# Fitting a minibinder to a HepT-like domain

How does a small protein grip a helical surface where oily methionines and aromatic rings lie among charged and polar side chains? Covering nonpolar groups is generally favorable, but a polar group that loses its water needs a new partner. That is the problem posed by our target, a HepT-like domain-containing protein from Alphaproteobacteria.

Target sequence: MTDARWLEVWDDAERAARHFRNAATLFDEGGFDRPGMDGYRSEMALMHAMQSGHTLLESCLLRILKIFDEEKPAGDSWHADLLARARKTVGARAAILDPEAFKHADETRRFRTVATRSYDDFQLAGAERAIGSARWLAEVFEDLIRDYQARVDPPSDDLDR

The minibinder has 77 residues and meets the target with two helices and the loop between them.

Starting sequence: SKKFKRDAKEFLELFLELLEDQMKIVERLPGLDIDFAMESLEDFFKFFGKLFKKFLKRKKEEMEEEERRRKGGGPPN

Co-folded model of the target and the binder:
């Protein structure tokens, strides 16, 4: 039987992966320089997919912290602090992200920050590294979370008490 | 202009569709985390403002280019 809290963790992970897959597909299709509304439609859809994917990844990590009674990071840098903490063991909560997963999640975090807060120099055509990370997360993140749960909260049947 | 109003309406309709999806995500964030929700929405609106400004600039350029074509059918001086 699966704890209902982990069902919400998995839902976040699945939705994050789906949005990141959409982002990779939209980027590969291109069309950002098309005249008229088509270029703006493509850009809006890509940015929504990247932002939503990363927000759901953060939500997924925060739900795991809550399962372990760990407080959410606070302050102006809490987005980066969340990923840094998720990479570490903190008390009874084993590390969630290995170094490769951390690298890709940090890349999508930085993309969102640059796209929303550093307007003048941002260009979607130069976002190839962040899209590569989105593609990786779309392929890997769900299994990473399921494997993590199996390690830290194995099914009761396996632990027979 | 009619074309400008139509295109601006379409731009805003697309934005509102994406905002609705964003709101569905924000509604389910863990712990009723208002700060997380507010930050996510602020970033979404900030990007919209930048993109809408870019759209308006391009539309101004298009209208100026159309006006030049209507006038510029004659020979150069």
């Amino acid at each position: 039987m699966t704890d209902a809290r982990w069902l919400e963790v998995w839902d976040d992970a699945e939705r994050a992966a789906r949005h990141f897959r959409n982002a990779a597909t939209l980027f590969d299709e291109g069309g950002f320089d098309r005249p008229g509304m088509d270029g703006y439609r493509s850009e809006m859809a890509l940015m929504h997919a990247m932002q939503s994917g990363h927000t759901l990844l953060e939500s997924c990590l925060l739900r795991i912290l809550k399962i372990f009674d760990e407080e959410k990071p606070a302050g102006d840098s809490w987005h980066a602090d969340l990923l840094a903490r998720a990479r570490k063991t903190v008390g009874a909560r084993a590390a969630i992200l290995d170094p490769e997963a951390f690298k890709h999640a940090d890349e999508t975090r930085r993309f969102r920050t640059v796209a929303t807060r550093s307007y003048d120099d941002f260009q979607l055509a130069g976002a190839e590294r962040a899209i590569g990370s989105a593609r990786w997360l779309a392929e890997v993140f769900e299994d990473l979370i399921r494997d993590y749960q199996a390690r830290v909260d194995p099914p009761s049947d396996d632990l027979d008490r | 202009s009619k074309k400008f109003k139509r295109d601006a309406k379409e731009f805003l309709e697309l934005f509102l569709e994406l905002l609705e999806d964003q709101m569905k995500i924000v509604e389910r964030l863990p712990g009723l985390d208002i700060d997380f929700a507010m930050e996510s929405l602020e970033d979404f609106f900030k990007f919209f403002g930048k993109l809408f400004k870019k759209f308006l600039k391009r539309k101004k350029e298009e209208m100026e280019e159309e006006e030049r074509r209507r006038k510029g059918g004659g020979p150069p001086n």

Every structure here is predicted, and every effect comes from comparing computed interfaces, with nothing measured. Each candidate is made from the template, the best design so far, and judged against it.

## Helix 2 and the face it covers

Problem: Binder Phe48, on helix 2, has no lasting contact with the target. If we swap in F48Q, does the binder hold on any differently?

Solution: Yes, it is predicted to hold on better. Gln48 rests against target Met44 and hydrogen bonds to its backbone. An amide can donate a hydrogen bond that a phenyl ring cannot, which probably explains the gain. F48Q joins the template.

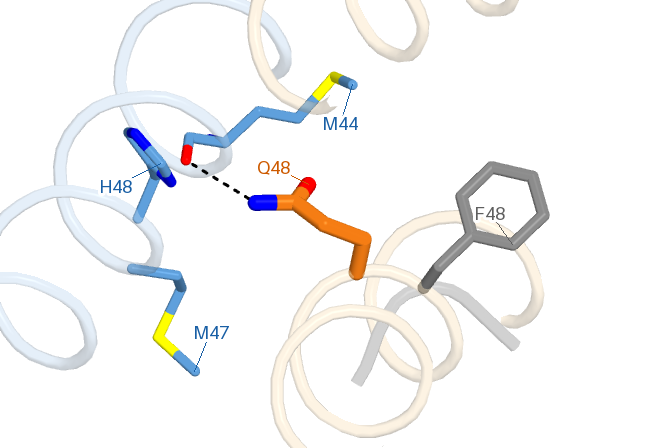
F48Q beside target Met44, Met47 and His48, with the old side chain gray, the new one orange and the target's residues blue. Only one of the repeated predictions is pictured each time, with dashes for its possible hydrogen bonds; some don't hold up in repeat predictions, and the text doesn't count them.

Problem: Binder Phe36, early in helix 2, nestles among target Thr55, Glu58, Ser59, Leu62 and Trp78. Does F36I undermine what the template does well?

Solution: Yes, predicted binding falls sharply. Ile36 leaves that whole patch and touches only target Lys72. Isoleucine is hydrophobic too, so the ring's breadth and reach seem to be what matter.

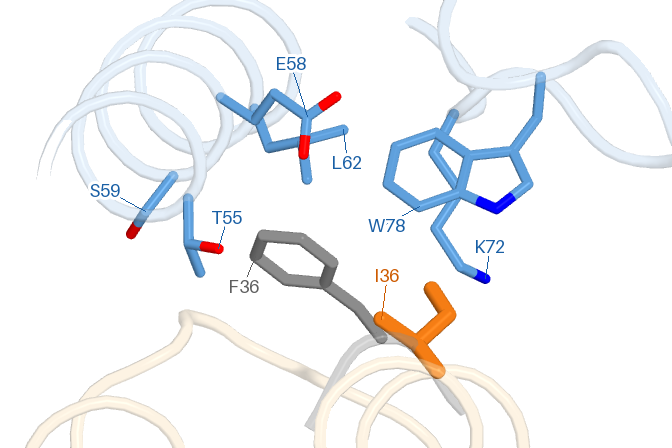
F36I among target Thr55, Glu58, Ser59, Leu62, Lys72 and Trp78.

Problem: A turn further along, binder Glu39 hydrogen bonds to target Trp78 and His79. Should we worry that E39M might wreck binding?

Solution: Yes, binding is predicted to worsen greatly. Met39 leans on target Trp78, but the hydrogen bonds vanish, and binder Gln48 loses its hold on target Met44. The NH groups of these target rings apparently need a good acceptor.

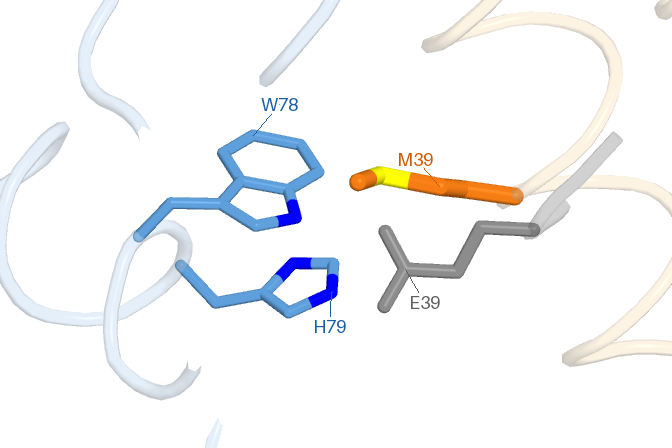
E39M next to target Trp78 and His79.

## Along the paired helices

Problem: Binder Phe11, on helix 1, covers target Met37, Tyr40 and Met44, while binder Lys46, on helix 2, meets target Thr116. Can F11D/K46Y out-bind the template?

Solution: No, the prediction is a tie. Asp11 keeps target Met37 and Tyr40, loses Met44 and forms a salt bridge with Arg41. Tyr46 only grazes target Thr116. Gains may offset losses, but the edits cannot be judged separately, and neither is kept.

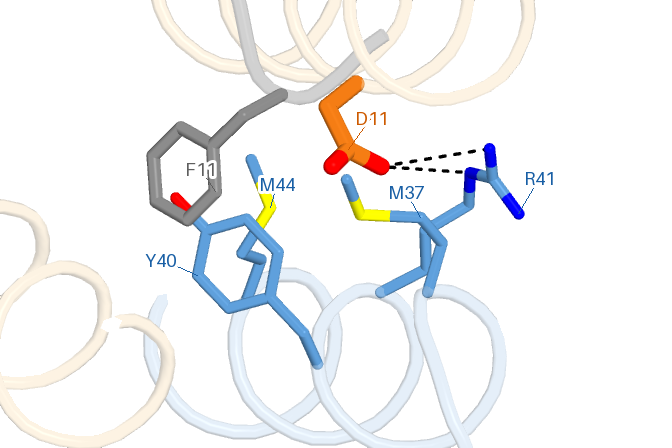
F11D with target Met37, Tyr40, Arg41 and Met44.

Problem: Binder Leu29, late in helix 1, just brushes target Thr55 and Ser59. As we decide what to keep, should we expect L29Y to bind worse than the template?

Solution: Yes, it is predicted to bind far worse. Yet Tyr29 lies against target Thr55, Ser59 and Leu62 and hydrogen bonds to Glu58. Nearby binder residues Arg28, Gly31 and Leu32 all lose contacts, so the larger ring may win its place by dislodging its neighbors.

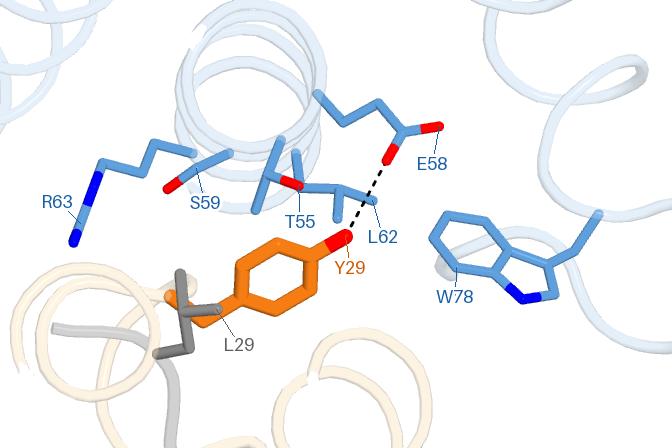
L29Y among target Thr55, Glu58, Ser59, Leu62, Arg63 and Trp78.

Problem: Binder Phe47, on helix 2, touches target Met47, Gln51, Arg112, Ala115 and Thr116. Can you say whether F47I raises binding?

Solution: It does, in the prediction. Ile47 retains those partners except target Arg112, and binder Asp43 settles against target Thr116. A smaller hydrophobic side chain may let this stretch of helix seat more comfortably. The template now carries F47I/F48Q.

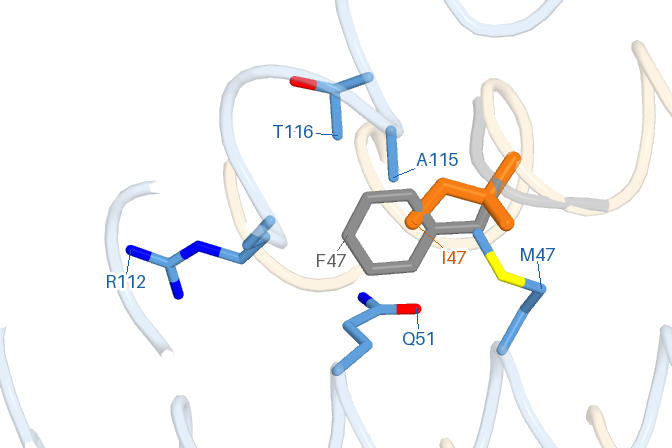
F47I with target Met47, Gln51, Arg112, Ala115 and Thr116.

Problem: Binder Ser40, on helix 2, is linked to target Gln51 by a backbone hydrogen bond. With S40L swapped in, does the binder's grip change?

Solution: Yes, the modelled grip weakens. Leu40 keeps the bond and adds contact with target Gln51 and Thr55, but binder Asp21 and Arg28 lose hydrogen bonds to the target. Extra bulk here plausibly shifts how helix 1 sits.

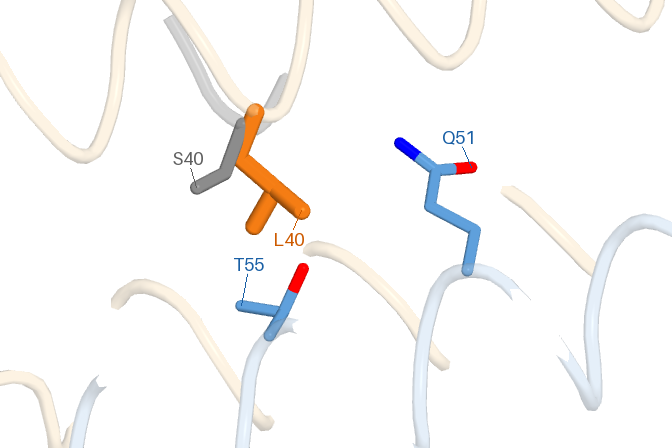
S40L beside target Gln51 and Thr55.

Problem: Binder Asp21, on helix 1, lies against target His48 and hydrogen bonds to it. Does D21E undercut the template?

Solution: No, it is predicted to keep pace. The longer Glu21 hardly meets target His48, but binder Gln22 picks up a hydrogen bond to that ring, which may compensate. The template keeps Asp21.

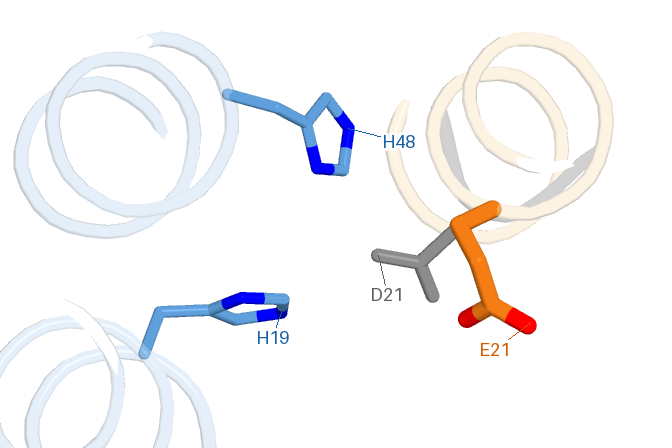
D21E near target His19 and His48.

Problem: In the current template, binder Phe11 rests on target Met37 and Met44. Is there reason to fear that F11V ruins binding?

Solution: No, it seems to leave predicted binding alone. Val11 touches the same methionines plus target Tyr40 and Arg41, while binder Phe15 moves against target Met44. The ring appears dispensable, but with no gain the edit is set aside.

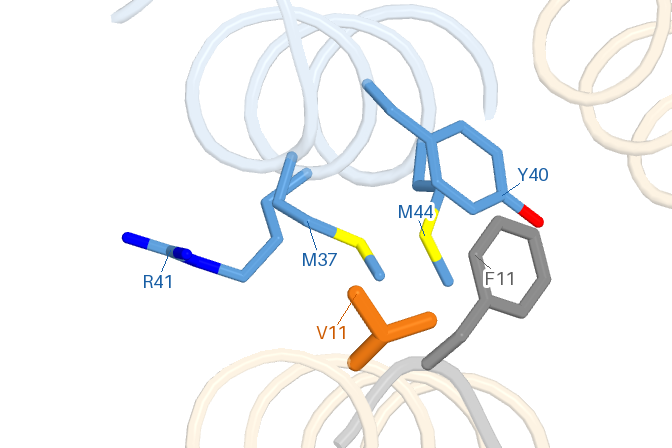
F11V with target Met37, Tyr40, Arg41 and Met44.

## The connecting loop and the middle of the site

Problem: Binder Asp33, in the loop, lies alongside target Lys72 and forms a salt bridge with it. Can D33A bind more tightly than the template?

Solution: No, it is predicted to fall short. Ala33 has no charge and scarcely reaches the lysine. The lost ion pair is the likely cost.

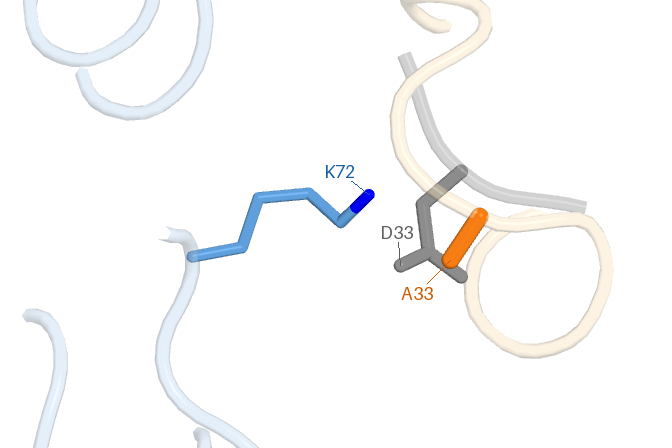
D33A beside target Lys72.

Problem: On helix 2, binder Phe44 leans on target His48, and binder Gln48 bonds to the backbone of target Met44. In choosing what to keep, should we expect weaker binding from F44N/Q48E?

Solution: Yes, computed binding is far weaker than the template's. Both interactions disappear: Asn44 only skims target Gln51, as Glu48 does Met44 and Gln51. Asparagine offers little nonpolar surface, and charged glutamate cannot donate to a backbone carbonyl. Either edit, or both, could be responsible.

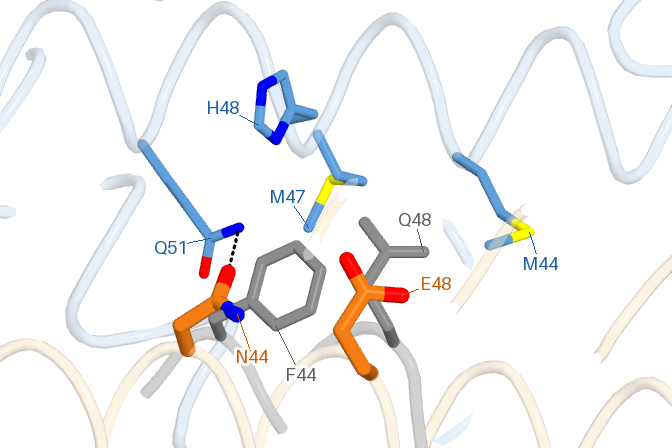
F44N/Q48E with target Met44, Met47, His48 and Gln51.

Problem: Binder Gly31, at the end of helix 1, has a backbone hydrogen bond with target Lys66. Would you say G31Q raises binding?

Solution: It doesn't; predicted binding is flat. Gln31 makes the same bond and adds no contact, as we might expect when the backbone does the work. Gly31 stays in the template.

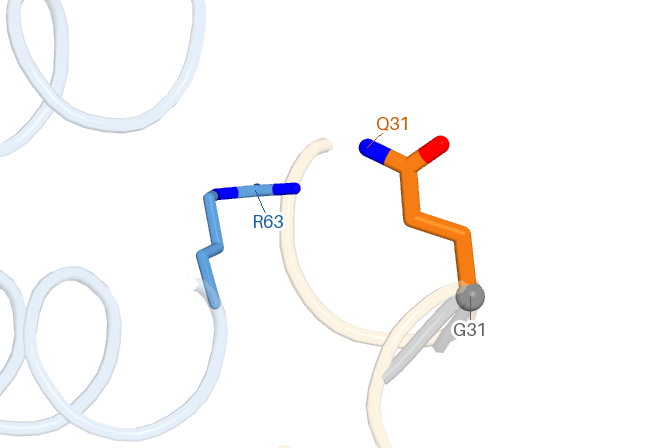
G31Q near target Arg63.

Problem: Return to binder Asp21 and its hydrogen bond to target His48. If we swap in D21Y, does the binder hold the target differently?

Solution: Not really; the computed hold is about the same. Tyr21 makes only glancing contact with the histidine, and binder Gln22 again supplies a hydrogen bond. That backup may explain why both glutamate and tyrosine are tolerated. The template is unchanged.

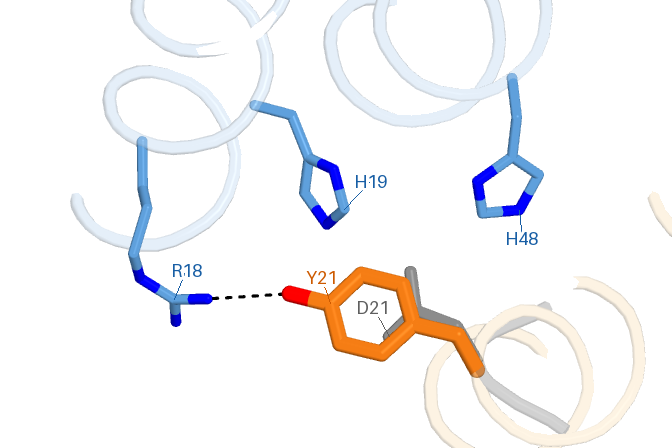
D21Y near target Arg18, His19 and His48.

## Helix 1 and its neighbors

Problem: Binder Glu10, early in helix 1, touches target Met37 and pairs with the charge of target Arg41. Does E10M undermine the template's hold?

Solution: No, it keeps pace in the prediction, though it is not adopted. Met10 retains the contact with target Met37 and gives up the salt bridge. Perhaps that ion pair barely repays the cost of drawing its charges away from water.

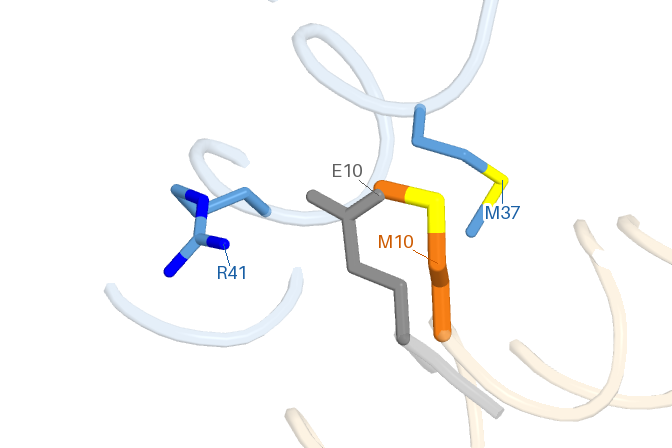
E10M beside target Met37 and Arg41.

Problem: On helix 1, binder Leu14 sits against target Arg41 and Met44, while binder Pro30 has no consistent target partner in the template. Should we worry that L14I/P30A spoils binding?

Solution: No, it is expected to enhance binding. Ile14 has the same partners as the leucine, Ala30 still has none, and binder Leu29 gains contact with target Thr55 while other contacts lapse. These changes do not clearly explain the result. Replacing proline may relax the helix, or isoleucine may fit better, but neither is tested alone. Both edits enter the template.

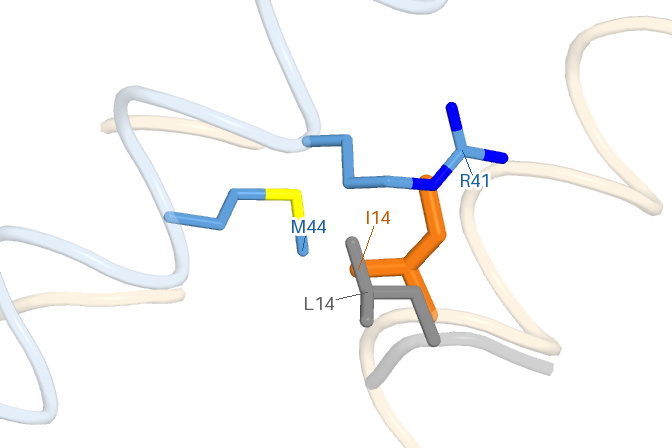
L14I against target Arg41 and Met44.

Problem: Also on helix 1, binder Lys2 has no regular target contact, and binder Gln22 rests on target His48. Can K2E/Q22H out-bind the new template?

Solution: No, they are predicted to tie. Glu2 remains unengaged, and His22 touches target His48 and Gln51, while binder Phe44 loses contact with His48. One ring may simply stand in for another. Neither edit is carried forward.

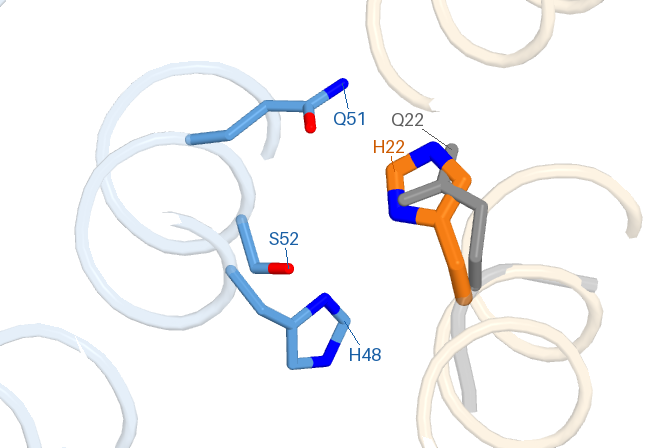
Q22H with target His48, Gln51 and Ser52.

Problem: Binder Phe11 still covers target Met37 and Met44, and binder Glu61, far along helix 2, has no settled target partner. Before keeping or dropping F11Y/E61K, should we expect it to bind worse?

Solution: No, modelled binding is about the same, and the template stands. Tyr11 keeps the methionines and adds target Tyr40, while Lys61 stays out of contact. Binder position 11 again looks permissive.

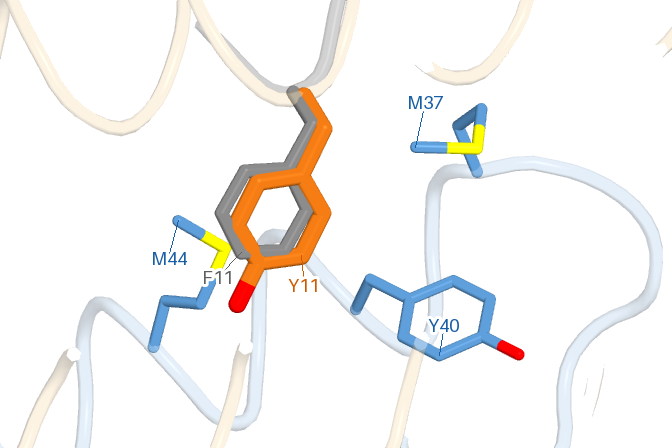
F11Y with target Met37, Tyr40 and Met44.

Problem: Binder Ile25, on helix 1, meets target Ser52 and Leu56. Binder Asp43, on helix 2, forms a salt bridge with target Arg112 and touches Thr116. Does I25K/D43Y raise binding?

Solution: It doesn't; computed binding stays level. Lys25 keeps the same partners, probably through its hydrocarbon stem, and hydrogen bonds to target Ser52. Tyr43 lies against target Gln51, Arg112 and Thr116, trading the salt bridge for a hydrogen bond to the arginine's backbone. The exchanges may balance, and neither edit is kept.

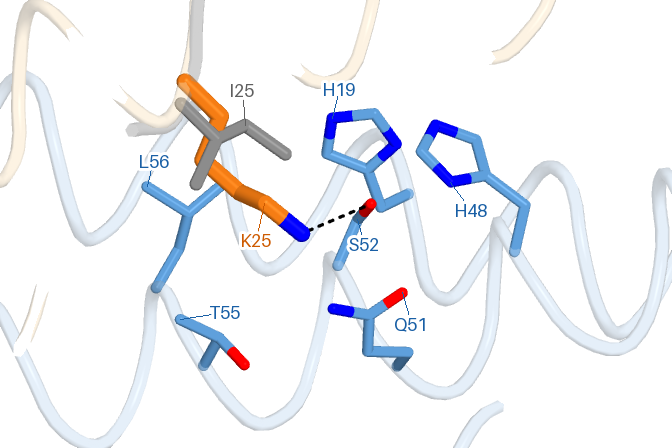
I25K among target His19, His48, Gln51, Ser52, Thr55 and Leu56.

## The whole interface

The best design of the series carries L14I/P30A/F47I/F48Q. It is predicted to bind far better than the starting design, and its interface is modelled with confidence.

Final sequence: SKKFKRDAKEFLEIFLELLEDQMKIVERLAGLDIDFAMESLEDFFKIQGKLFKKFLKRKKEEMEEEERRRKGGGPPN

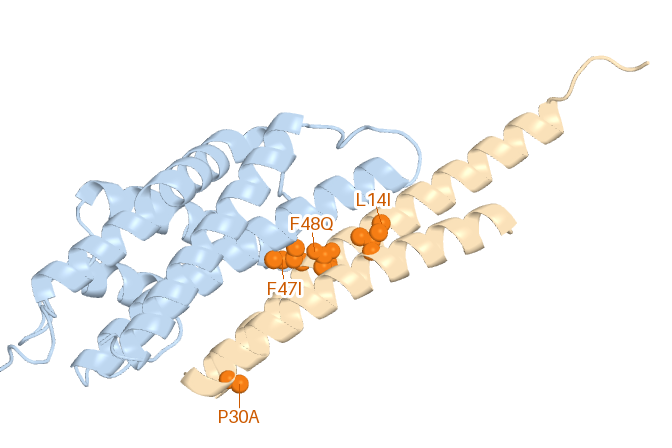
The final complex, with the target pale blue, the binder pale orange and the side chains that differ from the start as orange spheres.

So what does this target want? The predictions favor a helix 2 that mixes nonpolar shape with well-placed polar groups. Binder position 36 does best with a broad ring against target Leu62 and Trp78, and position 39 with an acceptor for target Trp78 and His79. Binder position 47 prefers compact isoleucine to phenylalanine, and position 48 an amide that reaches the backbone of target Met44. In the loop, aspartate at binder position 33 is favored beside target Lys72. Binder Phe44, Ile14 and Ala30 are worth retaining, though the evidence for each comes only from paired edits.

The predictions leave latitude at binder positions 10, 11, 21 and 31. They argue against stripping the polar groups from binder Asp33 or Glu39, trading the ring of Phe36 for a branched side chain, and adding bulk at positions 29 or 40, where larger residues touch more of the target yet lower the predicted binding.